Target, a DUF3168 domain-containing protein from Cellulosilyticum (possibly one domain of it): MVLVELITILRNDATLKTLLKATVTNTKIMPMPLLTDGIGYTFIPLTSDGVKEQSQFELTVINTDLLRCYEIKEQLDELLITIGDTPLTNGILEVSQNGGGCWYDGDLKMFKLKANYTILSRRKLNG

Starting design, a 65-residue minibinder: SQEARDDRALLALRIEDFLEMVRVYSDKLREKGDKVSDSARRQMAEDIQQSRDKVIAQARKVAAQ

In silico complex, binder last:
């Protein structure tokens, strides 16, 4: 499952855990909407052409410190964006950045930095 | 099958997310107390319910395998 693989990559990374101040009981990585510091995720399947599937993996970095938001974003790019022909996993062929933005949420009193990724994955054949 | 294994893996993720959300939001409510607005409290309850519903829906899909 592409989503499970992506979340496993993020939750297992030591640098990302340090930047998020993650603990064994609070991974800091949860589905959107998210009302606390961490990373909120949304996974949107888009297209399938019978061989490959395309999805959006949208991450929202939430933190009181804007610099920390960008540090986390840099680590996300390092973990996810593929270079050349090297796949991210056996089933995840290509990951590229597709937009984003940063703003301040006045109600939450935290910065939000959205990092959007396009995921190209191998279509799974059941059987 | 691979589909059945994938469905079980997603169920595990849904359960982990739900349990973590309950834990994290409960801790936030305890820490902040009266400083949490009624709107935020309502949103937290809705988020927990939505997460629970995702677990139930996925569990039904796994059970149908």
């Amino acid at each position: 499952m592409v989503l499970v693989e992506l979340i496993t990559i993020l939750r297992n990374d030591a640098t990302l855990k340090t930047l998020l101040k993650a603990t064994v009981t609070n991974t800091k990585i949860m589905p959107m909407p998210l009302l606390t510091d961490g990373i909120g995720y949304t996974f949107i399947p888009l297209t399938s052409d019978g061989v490959k599937e395309q999805s959006q993996f949208e991450l929202t970095v939430i933190n009181t410190d804007l610099l920390r938001c960008y540090e986390i974003k840099e680590q996300l790019d390092e973990l996810l964006i593929t270079i050349g022909d090297t796949p991210l996993t056996n089933g995840i062929l290509e990951v590229s950045q597709n937009g984003g933005g940063c703003w301040y949420d006045g109600d939450l009193k935290m910065f939000k930095l959205k990092a959007n990724y396009t995921i190209l994955s191998r279509r799974k054949l059941n059987g | 099958s691979q589909e059945a294994r994938d469905d079980r893996a997603l169920l595990a993720l849904r359960i982990e997310d739900f349990l973590e959300m309950v834990r994290v939001y409960s801790d936030k409510l305890r820490e902040k107390g009266d400083k949490v607005s009624d709107s935020a409290r309502r949103q937290m309850a809705e988020d927990i319910q939505q997460s629970r519903d995702k677990v139930i829906a996925q569990a039904r899909k796994v059970a149908a395998q």

The binder's first helix lies across most of the site. Its early turns meet the target's M1 and a helical patch of L3, V4, I7 and R11. Its middle meets the strand residues M30, P31 and Y41 and the polar loop from T25 to K28. Its far end and the second helix face the target loop from P33 to T36.

All structures, contacts and outcomes here come from computation, with no experimental measurement. Mutations are always in the binder, and each candidate is made from, and compared with, the best design so far, called the baseline.

The first candidate is R23G+Y25E+Q50L. In helix 1, R23 and Y25 lie against the target's T25 and L35 respectively, each hydrogen bonding to that residue's backbone, while Q50 in helix 2 grazes P33. The combination is predicted to be very damaging, and no reliable complex emerges. Glycine tends to destabilize helices, and glutamate is a poor partner for leucine, but the effects cannot be separated.

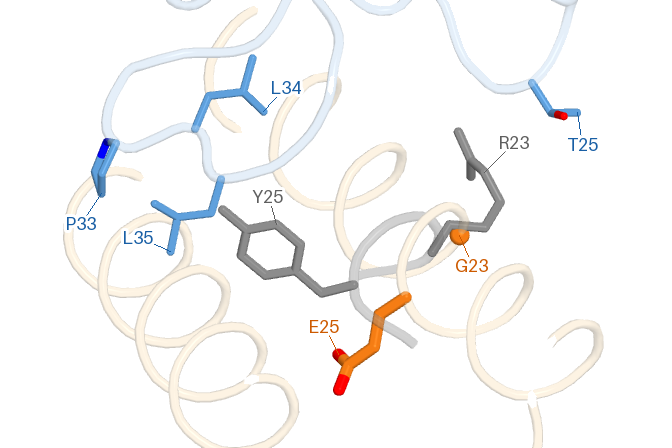
Y25E and R23G near the target's T25, P33, L34 and L35, with old side chains in gray, new ones in orange and target residues in blue. These views use one predicted model apiece and draw its polar contacts as dashes; some don't hold up in repeat predictions, and the text doesn't count them.

A40I enlarges a helix 2 alanine that only brushes the target's L35. On the starting design, the calculation strongly disfavors it. The binder has no dependable placement, so there are no contacts to explain why.

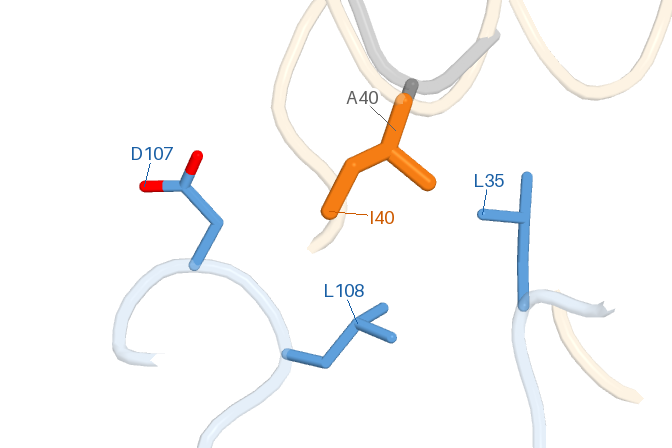
A40I with the target's L35, D107 and L108.

D47N removes the charge from a helix 2 aspartate at the fringe of the target's P33 and L35. It is predicted to strengthen binding and joins the baseline. N47 rests against P33 and hydrogen bonds to its backbone. The likely reason is that an amide can donate a hydrogen bond to a backbone carbonyl, which a charged aspartate cannot, and is easier to accommodate beside a nonpolar loop.

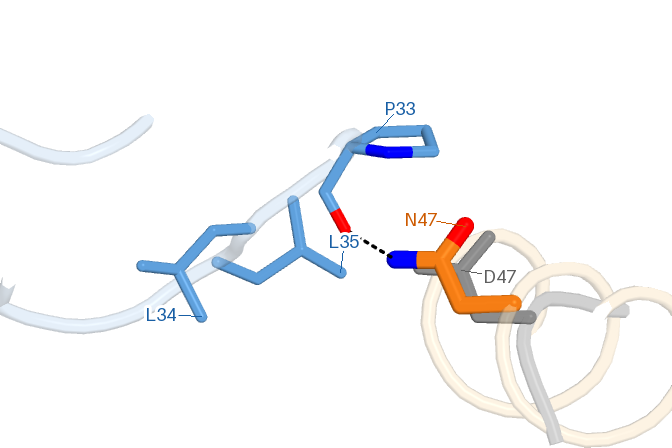
D47N beside the target's P33, L34 and L35.

E20S shortens a helix 1 glutamate that lies against the target's N26, T27 and M30 and hydrogen bonds to both the side chain and backbone of T27. The modelled interface deteriorates. S20 keeps only the M30 contact, suggesting that with these neighbors it cannot replace glutamate's hold on the polar loop.

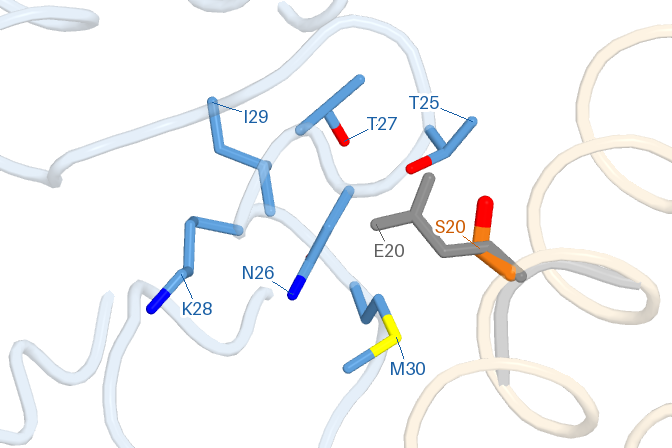
E20S and the target segment from T25 to M30.

One helical turn along, V24S replaces a valine nestled against the target's N26 and M30. This candidate is predicted to bind much worse. S24 makes only glancing contact with N26, M30 and T36. Binder Y25 gains contact with T36 but loses its hydrogen bond to L35, and binder M44 leaves L35 too. Here the smaller side chain seems to unsettle the surrounding interface.

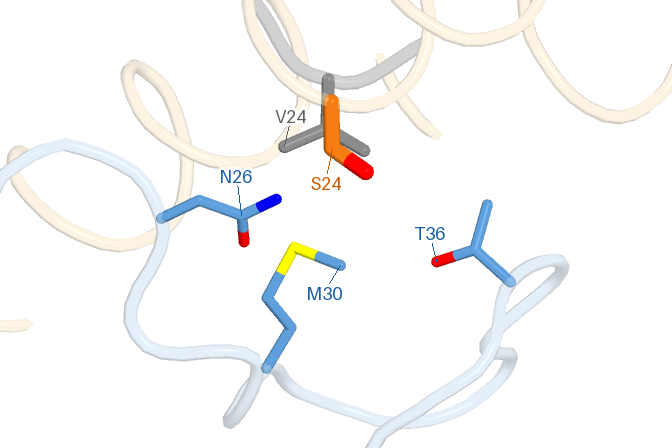
V24S among the target's N26, M30 and T36.

E20V puts a branched, nonpolar side chain in place of the glutamate bonded to the target's T27. It is predicted to weaken binding sharply. V20 touches M30, as does binder M21 now, but the N26 and T27 contacts disappear. Valine's side chain cannot hydrogen bond, and extra nonpolar contact with M30 apparently does not compensate.

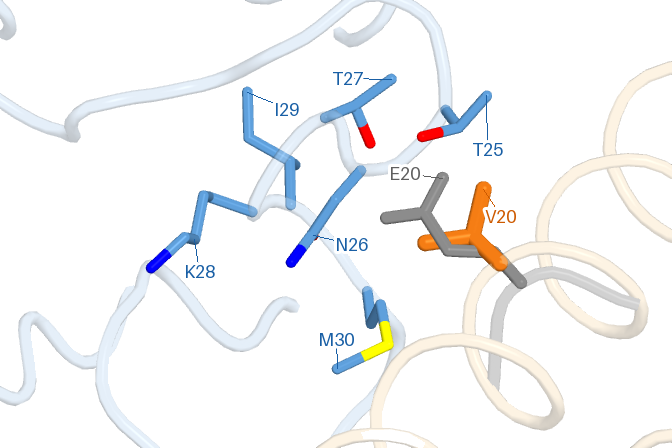
E20V facing the target's T25 through M30.

A9E+L10N+E20D alters the alanine against the target's V4, the leucine against M1 and the glutamate at T27. The set is heavily disfavored by the calculation, leaving the binding arrangement uncertain. Polar groups at 9 and 10 plausibly suit their hydrophobic partners badly, and aspartate has less reach than glutamate, though no single cause is isolated.

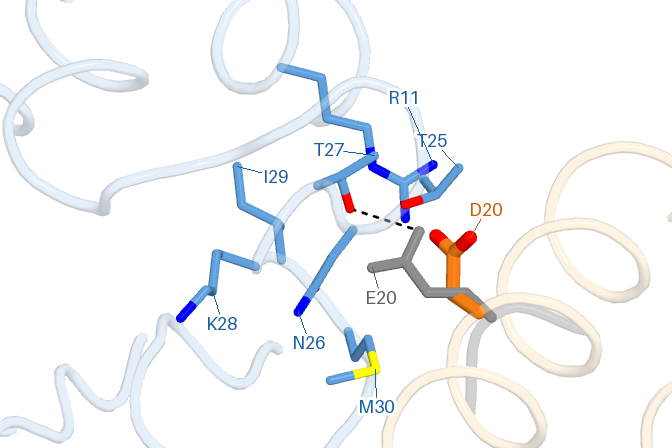
E20D with the target's R11 and T25 through M30.

D6Y+Y25R+A40I spans both helices. D6 touches the target's M1 and hydrogen bonds to its backbone, Y25 does the same at L35, and A40 is just within reach of L35. The predicted damage is severe, with no trustworthy model of the complex. Losing the tyrosine at L35 is one possible cause among these mutations.

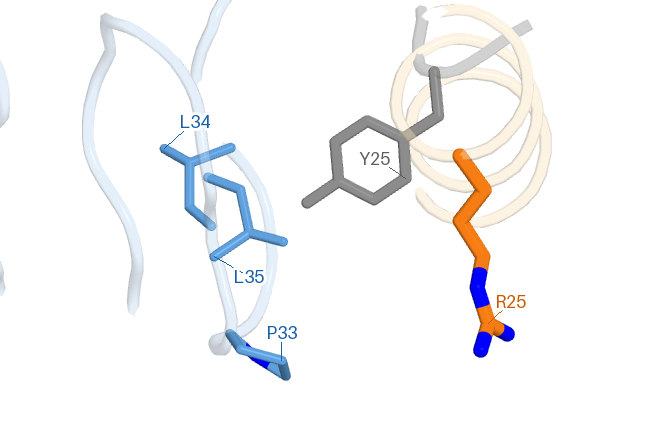
Y25R next to the target's P33, L34 and L35.

A9M+Y25I+N47R replaces the alanine on the target's V4, the tyrosine on L35 and the asparagine bonded to P33. The modelled interface deteriorates greatly. M9 still meets V4, and R47 bonds to the backbones of P31 and P33 while touching P33 and L35. However, I25 keeps contact with L35 without the hydrogen bond, and the binder's L10, D17 and M44 lose packing with M1, Y41 and L35 respectively. Gains around one side chain may be outweighed by a poorer fit across the site.

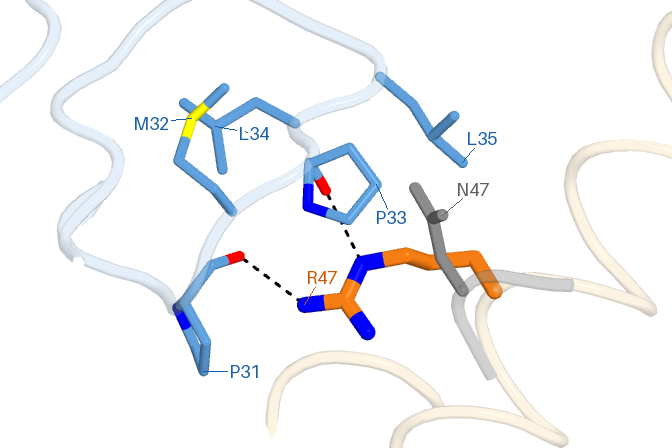
N47R alongside the target loop region from P31 to L35.

E16R reverses the charge of a helix 1 glutamate that forms a salt bridge with the target's R11. It is predicted to be tolerated, with essentially no change, and the baseline keeps E16. R16 lies against R11 despite their like charges. The salt bridge may contribute little, or contact between the long side chains may offset its loss.

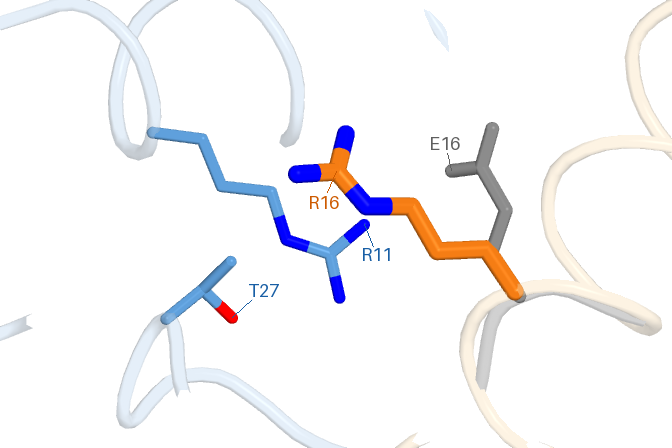
E16R near the target's R11 and T27.

K54A trims a helix 2 lysine that has no persistent contact with the target. The calculation is indifferent, and the mutation is not retained. A54 also stays clear of the target. Binder Q43 loses its contact with L35, seemingly at little cost.

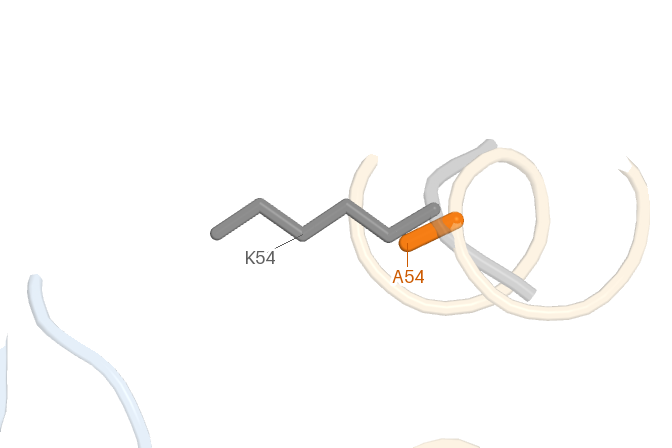
K54A, with no target residue close enough to be drawn.

Y25Q exchanges the tyrosine that covers the target's L35 and bonds to its backbone for a flexible amide. Binding is predicted to weaken. Q25 holds no stable contact, and binder M44 comes off L35, although M21 gains M30. Hydrogen-bonding ability alone seems insufficient here: tyrosine probably fits because it presents both a broad nonpolar ring and a hydroxyl at the right distance.

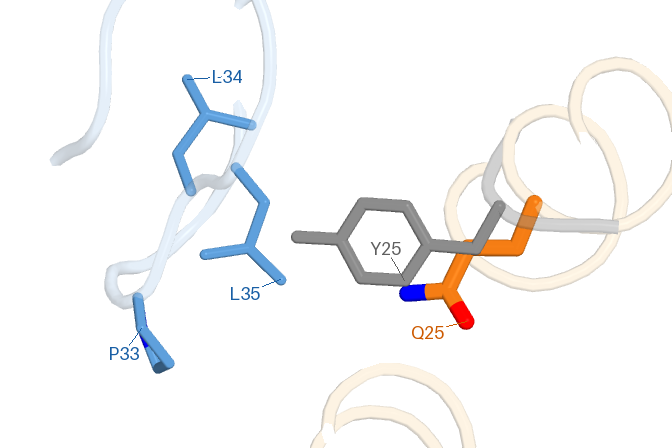
Y25Q by the target's P33, L34 and L35.

A40I is now applied alone to the baseline carrying N47, where the alanine still only skims the target's L35. It is predicted to be advantageous and is carried forward. I40 reaches D107 and L108 on another target loop, with L108 a natural hydrophobic partner. Only D47N distinguishes this candidate from the earlier A40I. N47 may position helix 2 so that isoleucine fits, although the contacts do not establish this.

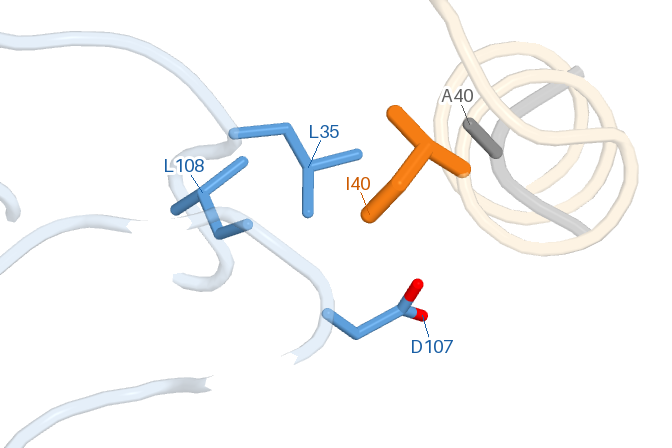
A40I in relation to the target's L35, D107 and L108.

E20S+V24S+K28S places serines on successive turns of helix 1. E20 bonds to the target's T27 and the backbone of its K28, V24 lies against N26 and M30, and the binder's K28 bonds to the L35 backbone. The modelled interface improves, and all three enter the baseline. S20 now touches N26 and M30 and bonds to the side chain and backbone of T27. S24 bonds to N26 while touching M30, and S28 grazes T36. Binder E16 gains packing with R11 and T27, and R23 with N26, whereas D6 leaves M1 and L13 leaves V4.

E20S and V24S were each disfavored alone. Shrinking the side chains together may let the helix settle close enough to the polar loop for short hydroxyl groups to reach it. K28S and the presence of I40 also differ from those earlier candidates, so no one mutation can take the credit.

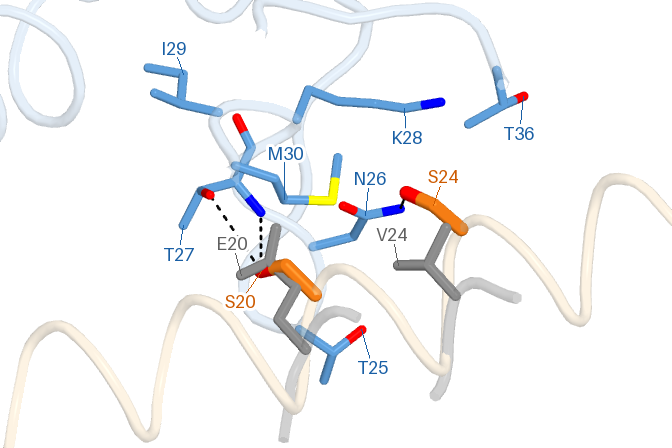
E20S and V24S with the target's T25 through M30 and T36.

D17G+S20E+S24A changes the aspartate that touches the target's P31 and hydrogen bonds to Y41, along with the serines bonded to T27 and N26. It is predicted to bind far worse, and the calculation finds no convincing placement. The side chains at 17 and 24 can no longer hydrogen bond, glycine may loosen the helix, and glutamate may not fit the rearranged surface. Their shares of the effect are unknown.

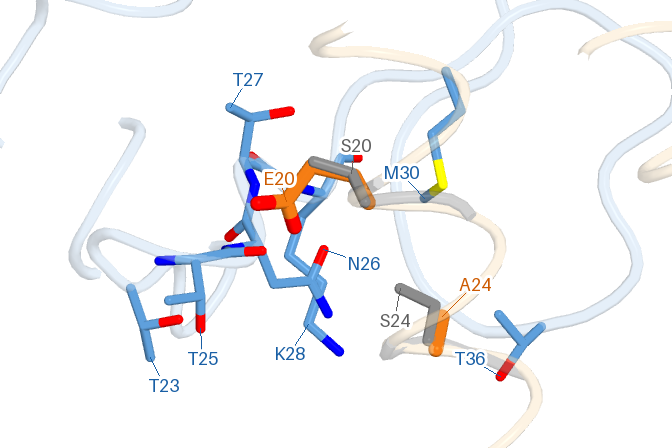
S20E and S24A, laid onto the earlier design's pose, with the target's T23, T25 through K28, M30 and T36.

M44P substitutes a helix 2 methionine that rests on the target's L35. The calculation strongly disfavors it and yields no reliable bound structure. Proline lacks the backbone hydrogen that a helix needs, so distortion of helix 2 may matter as much as the loss of methionine.

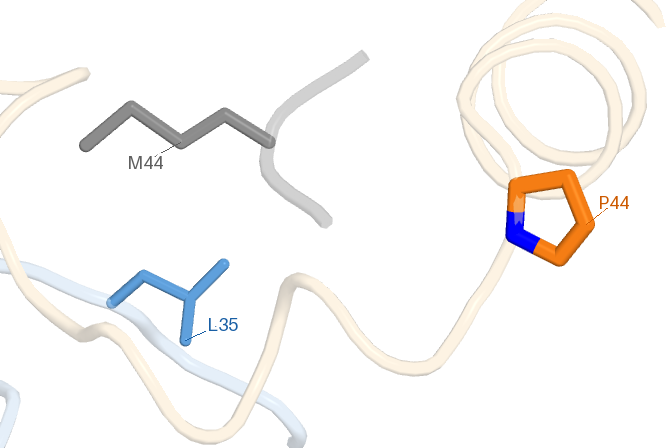
M44P, laid onto the earlier design's pose, with the target's L35.

The best design overall carries E20S+V24S+K28S+A40I+D47N. Its interface is modelled with confidence, and it is predicted to bind far better than the start.

Final design: SQEARDDRALLALRIEDFLSMVRSYSDSLREKGDKVSDSIRRQMAENIQQSRDKVIAQARKVAAQ

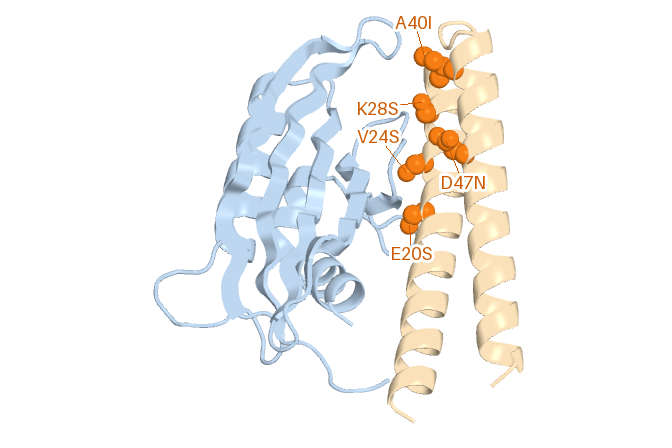
The whole final complex, with the target in pale blue, the binder in pale orange and side chains that differ from the start as orange spheres.

Against this target, the predictions favor a binder that meets the P33 to T36 loop with both nonpolar surface and backbone hydrogen bonds. Tyrosine at binder position 25 covers L34, L35 and T36 and bonds to L35, and asparagine at 47 bonds to P33. Methionine at 44 adds contact with L35, and isoleucine at 40 reaches L108, a benefit seen only with N47 present. At the target's N26 and T27, the predictions favor hydrogen-bonding side chains of matched size: serines at 20 and 24, introduced together with S28, or otherwise the original glutamate and valine.

The final model also keeps the binder's nonpolar A9, L10 and L13 on the target's N-terminal patch, M21 on M30, D17 bonded to Y41 and R23 bonded to T25, though none is tested alone. Positions 16 and 54 appear permissive. The calculations argue against replacing Y25, putting valine at 20, or shrinking 20 or 24 in isolation. Proline at 44 is also disfavored, as are the combinations that put glycine in helix 1 or polar residues at 9 and 10.